Q: The target is the molybdopterin synthase sulfur carrier subunit: MIKVLFFAQIREIIGESSLELQAQGQSISELLRNLSQRNSRFALALQDKKVLCSVNKVLVDELYIIQDGDEVAFFPPVTGG

The binder is a nanobody, which starts as: DVQLVESGGGSVQAGGSLRLSCAASGKSLSDLLYGWFRQAPGKEREGVAAGLEEYDVTYYADSVKGRFTVSLDNAENTVYLQMNSLKPEDTALYYCAAAARPGPRFKAAEAYDYWGQGTQVTVSS

What is the site like?

A: Target strands contribute F7, L52, S54 and F75, flanked by loops that include K49 to V51, K57 to D61 and P76 to G80. The binder meets them with CDR2 and CDR3. Numbering is sequential along each chain, not an antibody scheme. Every structure and binding outcome here is computed, and none is measured in an assay.

Q: The starting design is the reference until a variant beats it. Take K27R/L32I/Y55N/G103R. Binder K27 and L32 in CDR1 have no lasting contact, Y55 in CDR2 rests on target F7 and F75, and G103 in CDR3 grazes target K50 and L52. Is this variant stronger or weaker?

A: Weaker, by prediction, and it cannot be placed reliably on the target. Losing the aromatic ring at 55 is a plausible cause, but the substitutions arrive together.

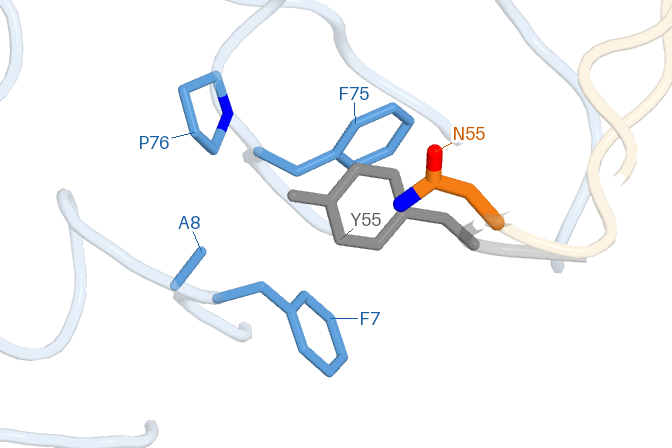
Y55N near target F7 and F75, with the old side chain gray, the new one orange and target residues blue. Only one of the repeated predictions is pictured each time, with dashes for its possible hydrogen bonds; the description keeps to bonds found in a majority of the models.

Q: Binder P102, in CDR3, lies against target L52. Does P102Y improve binding?

A: Yes, it is predicted to, and it becomes the reference. Y102 packs against target L52 and V78 and forms a backbone hydrogen bond with V78, while binder R101 gains target T79. Tyrosine probably helps by covering more hydrophobic surface and supplying the backbone NH that proline lacks.

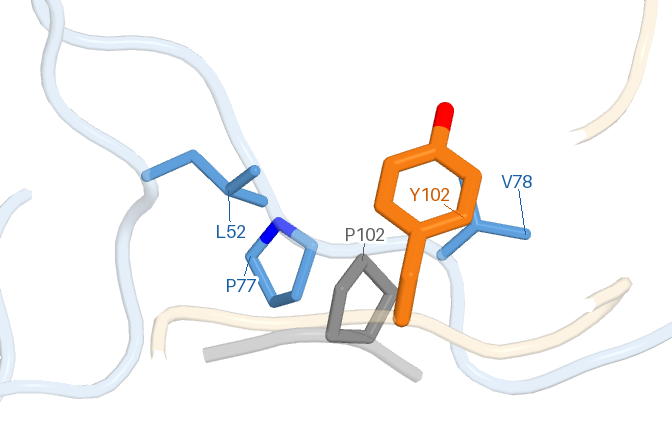
P102Y with target L52, P77 and V78.

Q: Binder Y55 sits on target F7 and F75. If Y55T were the only difference, would binding stay the same?

A: No, predicted binding falls sharply, and no dependable pose emerges. Threonine is probably too short to cover those phenylalanines as an aromatic ring does.

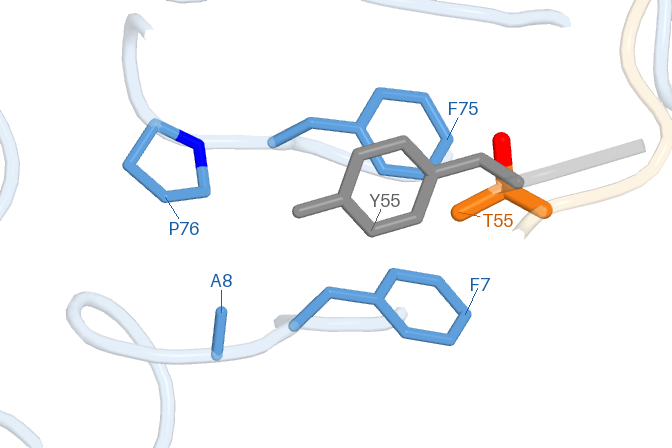
Y55T with target F7, A8, F75 and P76.

Q: Next is Y59P/A100V/Y102P/F106Y. Binder Y59 brushes target L59, and A100 brushes target V78. Binder Y102 holds target L52 and V78, while F106 in CDR3 lies on target L59 and V60. What is the expected outcome?

A: Probably much diminished binding, with no trustworthy pose. Undoing the tyrosine gain likely contributes, and proline at 59 could distort the binder's strand, but neither effect is isolated.

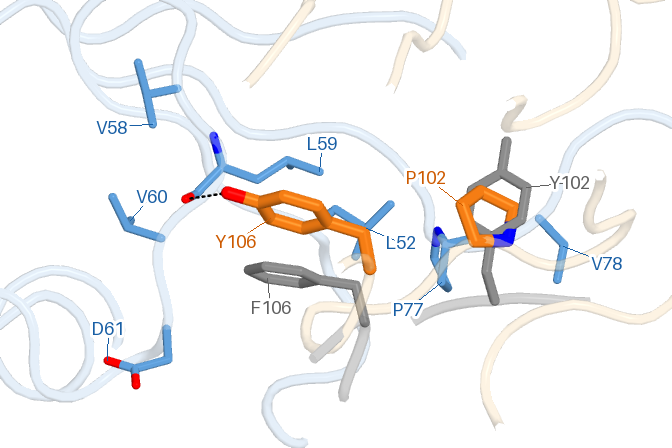
F106Y and Y102P with target L52, L59, V60 and V78.

Q: Binder T58, in CDR2, hydrogen-bonds backbone to backbone with target K57 and L59. Does T58V make a better or worse binder?

A: Neither; predicted binding stays comparable, so the reference stands. Valine keeps the same bonds, presumably because they need only the main chain and it shares threonine's branched shape.

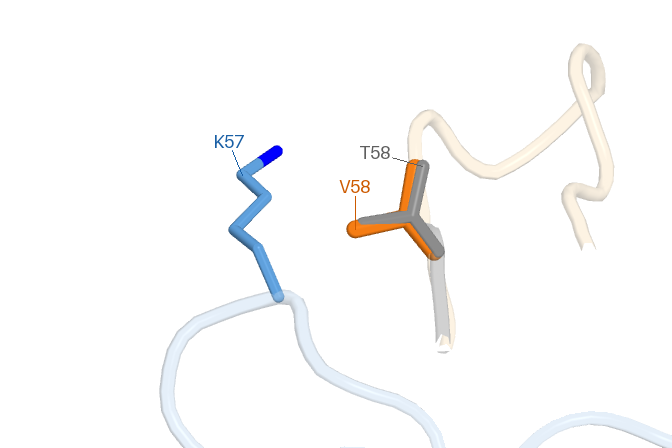
T58V beside target K57.

Q: Consider D56Y/T58Q/R101H/Y102K. Binder D56 forms a salt bridge with target K57, and T58 pairs with the target backbone. Binder R101 lies along target T79 and G80, and Y102 against target L52 and V78. Stronger or weaker?

A: Far weaker in the prediction, with no convincing placement. Both loops change at once, losing an acid and the ring at 102, so the cause cannot be narrowed down.

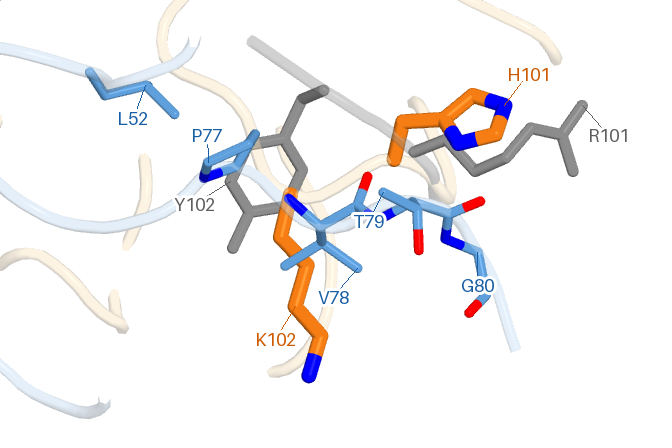
Y102K and R101H, laid onto the reference pose, with target L52, V78, T79 and G80.

Q: Binder P104, in CDR3, rests against target K50. Does P104W improve binding?

A: No, modelled binding gets worse. Tryptophan contacts target E62 instead, binder Y102 loses its hydrogen bond with target V78, and binder R101 leaves target T79. The new ring seems to draw the loop away from those contacts.

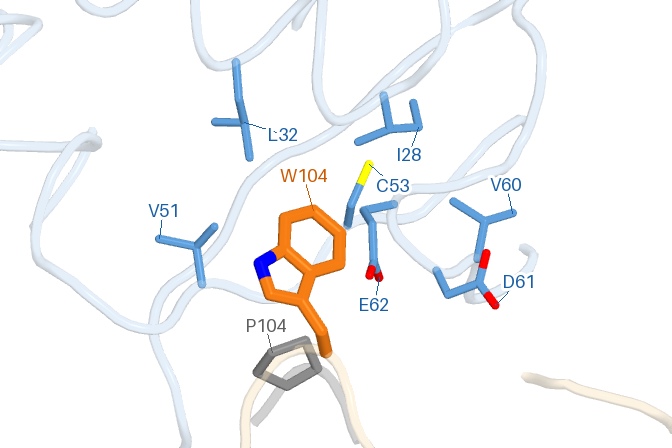
P104W with target V51, V60, D61 and E62.

Q: With Y55R as the only difference, replacing the ring on target F7 and F75, would binding hold?

A: No, it is predicted to drop steeply, leaving the pose uncertain. Arginine has length, but is flexible and charged. Together with threonine, it suggests that this patch favors a flat, largely nonpolar partner.

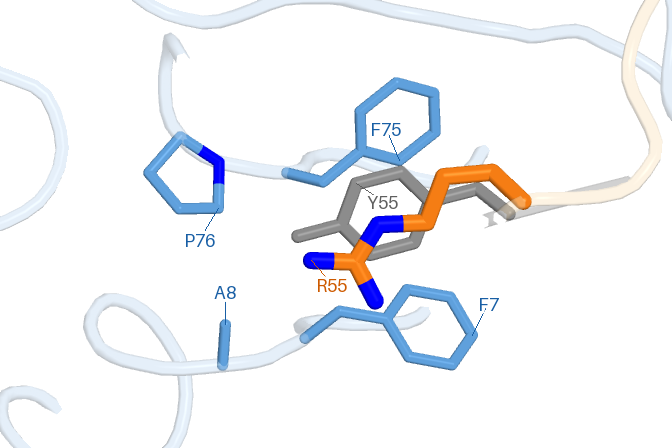
Y55R with target F7, A8, F75 and P76.

Q: In D56I/A100S/R101M/K107Q, binder D56 and K107 start out salt-bridged to target K57 and D61, respectively. Binder A100 skims target V78, and R101 touches target T79 and G80. What is expected?

A: Probably far poorer binding, and no reliable pose. Removing these charges together may spoil the electrostatic match, though no single substitution can be blamed.

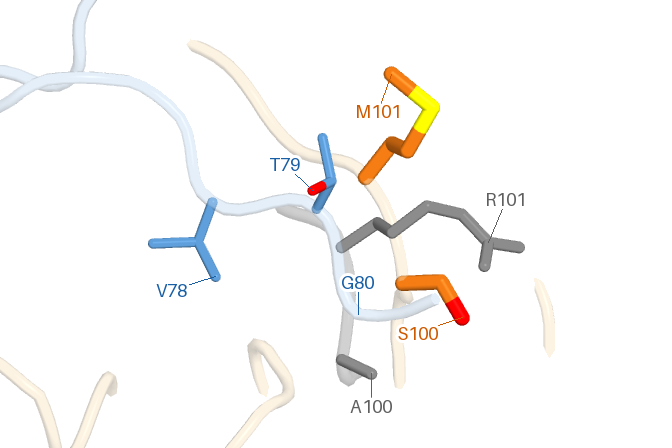
R101M and A100S with target V78, T79 and G80.

Q: Now L52D/Y55S/V57T/P104R. Binder L52 in CDR2 only grazes the target's own L52. Binder Y55 covers target F7 and F75, V57 nestles among target S54, K57, L59 and F75, and P104 meets target K50. Better or worse?

A: A much worse binder, as computed, with no settled placement. Making CDR2's hydrophobic face polar is the likely problem, in line with the other changes at 55, although arginine near target K50 could also contribute.

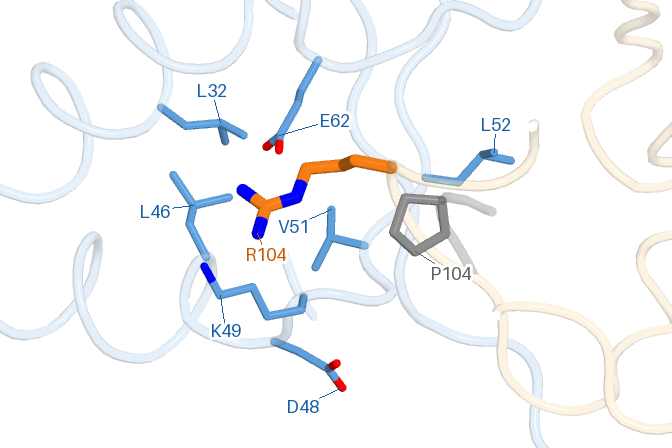
P104R with target D48, K49, V51 and L52.

Q: Binder G103 lightly touches target L52 and P77. Is G103Y stronger or weaker?

A: Predicted weaker. The tyrosine merely brushes target L52. Binder L52 gains target V78 and binder Y102 gains target P77, but binder R101 loses target T79. The loop may need glycine's backbone freedom here.

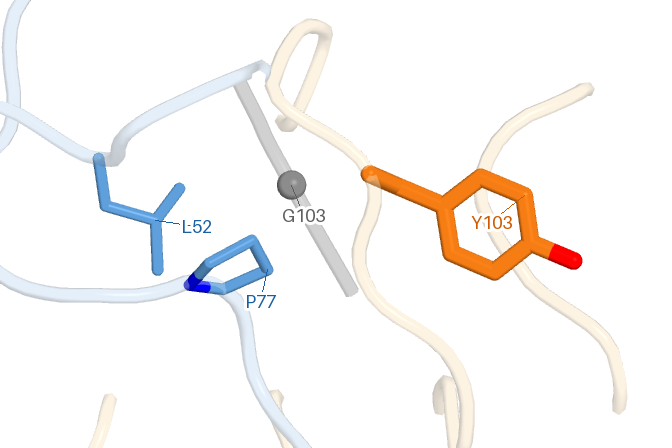
G103Y with target L52 and P77.

Q: Binder Y102 packs against target L52 and V78 and bonds to the V78 backbone. Does Y102K alone improve binding?

A: No, predicted binding worsens. Lysine keeps the hydrogen bond but loses the packing, and binder R101 comes off target T79. The backbone bond apparently accounts for only part of tyrosine's value.

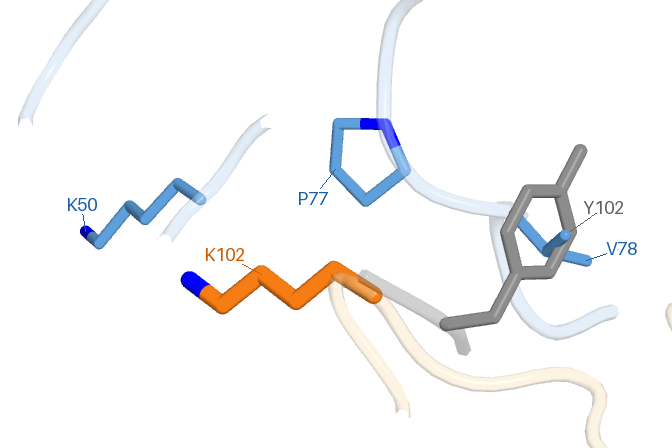
Y102K with target K50, P77 and V78, the old binder laid onto the new pose.

Q: Binder K107, in CDR3, forms a salt bridge with target D61. If K107E were the only difference, would binding stay the same?

A: Yes, about the same in the prediction, and the reference is kept. Glutamate has no lasting contact. Binder V57 and F106 lose packing on target K57 and V60, respectively, while binder D56 and T58 add contacts with target K57, and Y102 with target P77. The bridge seems dispensable, or these shifts compensate.

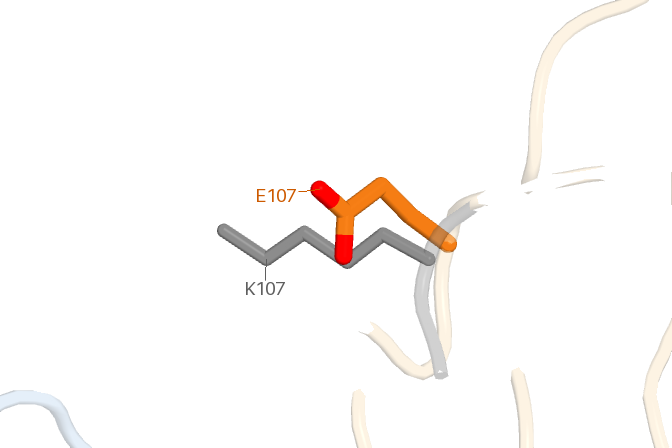
K107E, with the old binder laid onto the new pose and no target residue close enough to draw.

Q: Binder V57 sits among target S54, K57, L59 and F75. What is expected of V57H?

A: Probably greatly diminished binding, with no credible pose. Histidine is larger and more polar, and likely cannot fit the snug space beside the backbone pairing.

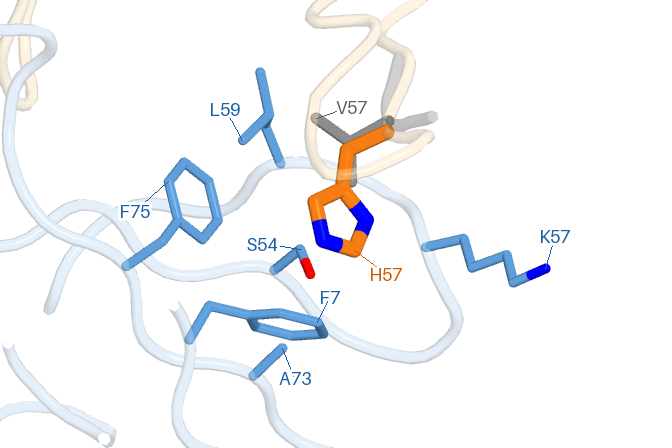
V57H with target F7, S54, K57, L59 and F75.

Q: Binder P104 leans on target K50. Does P104G make a better or worse binder?

A: A better one by prediction, and the new reference. Glycine only skims target L52, but binder K27 and A100 now hydrogen-bond to the backbone of target G80, and binder Y102 reaches target K50. Binder D56 loses its salt bridge, R101 its contact with target T79, and Y102 its packing on target V78. Added flexibility may let the loop settle differently.

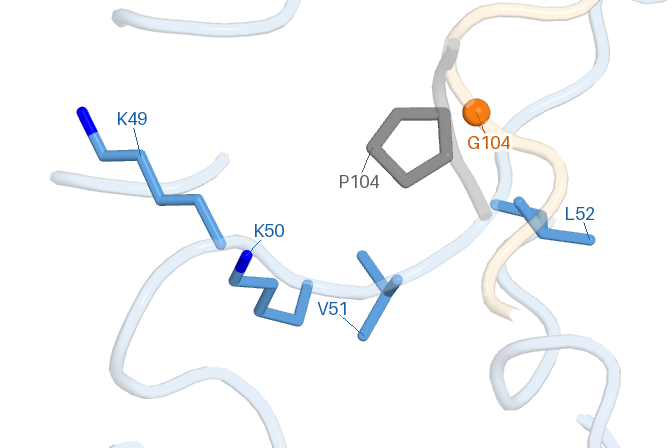
P104G with target K49, K50, V51 and L52.

Q: Take E54L/G104P/F106W/A108G. Binder E54 in CDR2 and A108 in CDR3 have no persistent contacts, G104 skims target L52, and F106 lies on target L59 and V60. Stronger or weaker?

A: Predicted stronger, so it becomes the reference. Binder W106 keeps that packing and hydrogen-bonds to the target V60 backbone, as its ring NH allows. Binder P104 meets target K50 and V51, D56 regains its salt bridge, and R101 lies on target T79 and G80, while L54 and G108 stay clear. The hydrogen bonds to target G80 disappear, as does binder Y102's contact with target K50. Tryptophan is an attractive explanation, but it is never tried alone.

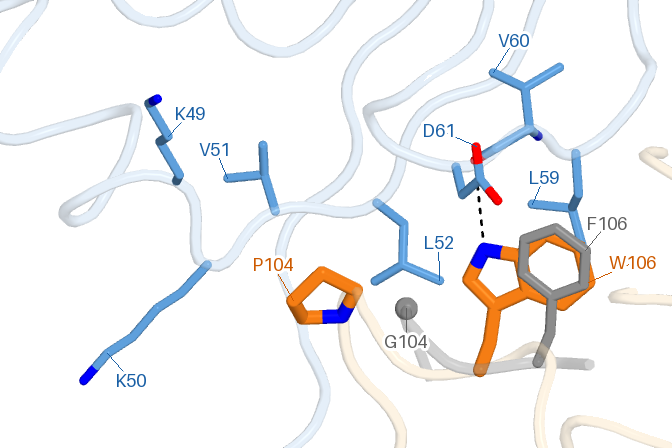
F106W and G104P with target K50, V51, L59 and V60.

Q: In this reference, binder Y102 packs against target L52 and V78 and bonds to the V78 backbone. Does Y102R improve binding?

A: No, modelled binding is far worse. Arginine keeps the packing but loses the hydrogen bond, and binder R101 leaves target T79 and G80. Proline, lysine and arginine each miss part of tyrosine's arrangement, suggesting that packing and backbone bonding work together.

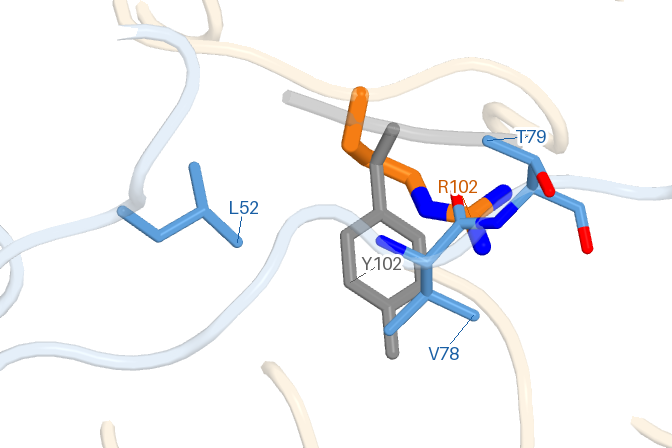
Y102R with target L52, V78 and T79.

Q: Binder P104 now touches target K50 and V51. With P104Y as the only difference, would binding stay the same?

A: Yes, it is predicted to stay roughly level, and proline is kept. Tyrosine retains only the contact with target K50, and nothing else is lost. Bulk alone therefore seems not to explain the earlier tryptophan result, although the background differs.

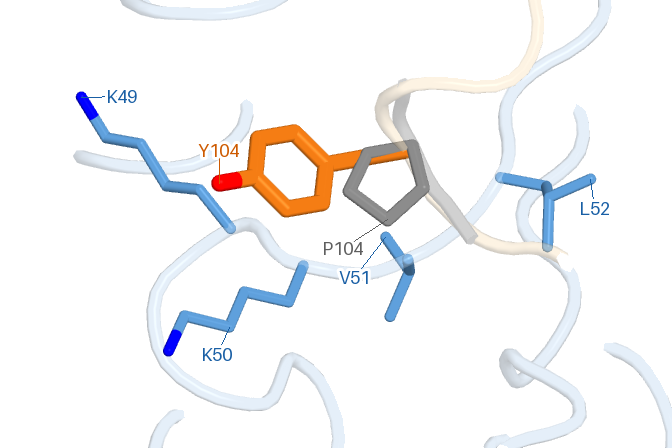
P104Y with target K49, K50, V51 and L52.

Q: Binder G103 grazes target L52 and P77. What is the expected outcome of G103P?

A: Probably much diminished binding. Proline just brushes target L52. Binder L52 and Y102 gain target V78 and P77, respectively, but Y102 loses its backbone bond and R101 loses target T79 and G80. As with tyrosine, restricting this backbone seems to displace its neighbors.

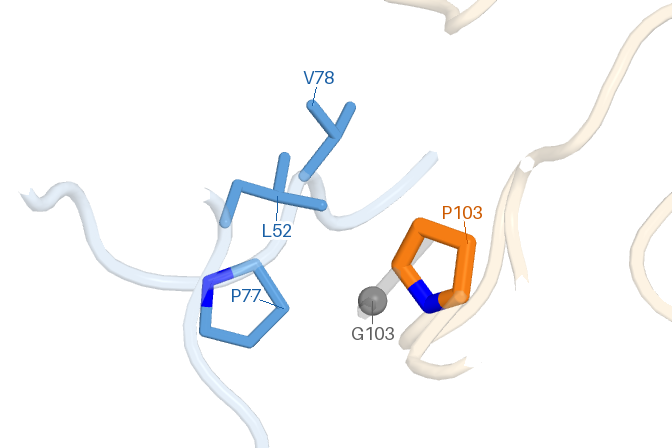
G103P with target L52, P77 and V78.

Q: Which design comes out best overall?

A: The one carrying E54L/P102Y/F106W/A108G, with proline restored at 104. It is predicted to bind far better than the start, with moderate confidence in its interface.

Its sequence is: DVQLVESGGGSVQAGGSLRLSCAASGKSLSDLLYGWFRQAPGKEREGVAAGLELYDVTYYADSVKGRFTVSLDNAENTVYLQMNSLKPEDTALYYCAAAARYGPRWKGAEAYDYWGQGTQVTVSS

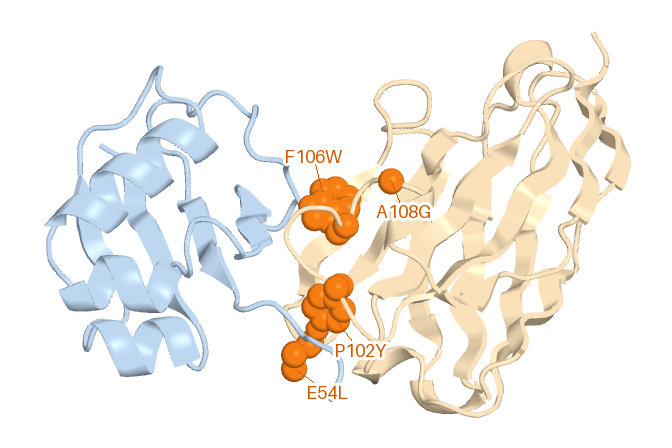
The final complex, with the target pale blue, the binder pale orange and side chains that differ from the start as orange spheres.

Q: What does this target want from a binder?

A: In CDR2, the predictions favor tyrosine at binder 55 over target F7 and F75, and compact, hydrophobic valine at 57. Binder 58 pairs with the backbone of target K57 and L59, using either threonine or valine.

In CDR3, they favor tyrosine at binder 102, packed against target L52 and V78 and bonded to the V78 backbone, with R101 along the target's tail and glycine at 103. An aromatic residue at binder 106 covers target L59 and V60, with tryptophan in the best design. Position 104 accepts glycine, proline or tyrosine, depending on context, and the salt bridges from binder 56 and 107 each appear expendable.

The predictions argue against small polar or charged residues at binder 55, histidine at 57, proline or basic residues at 102, tyrosine or proline at 103, and tryptophan at 104.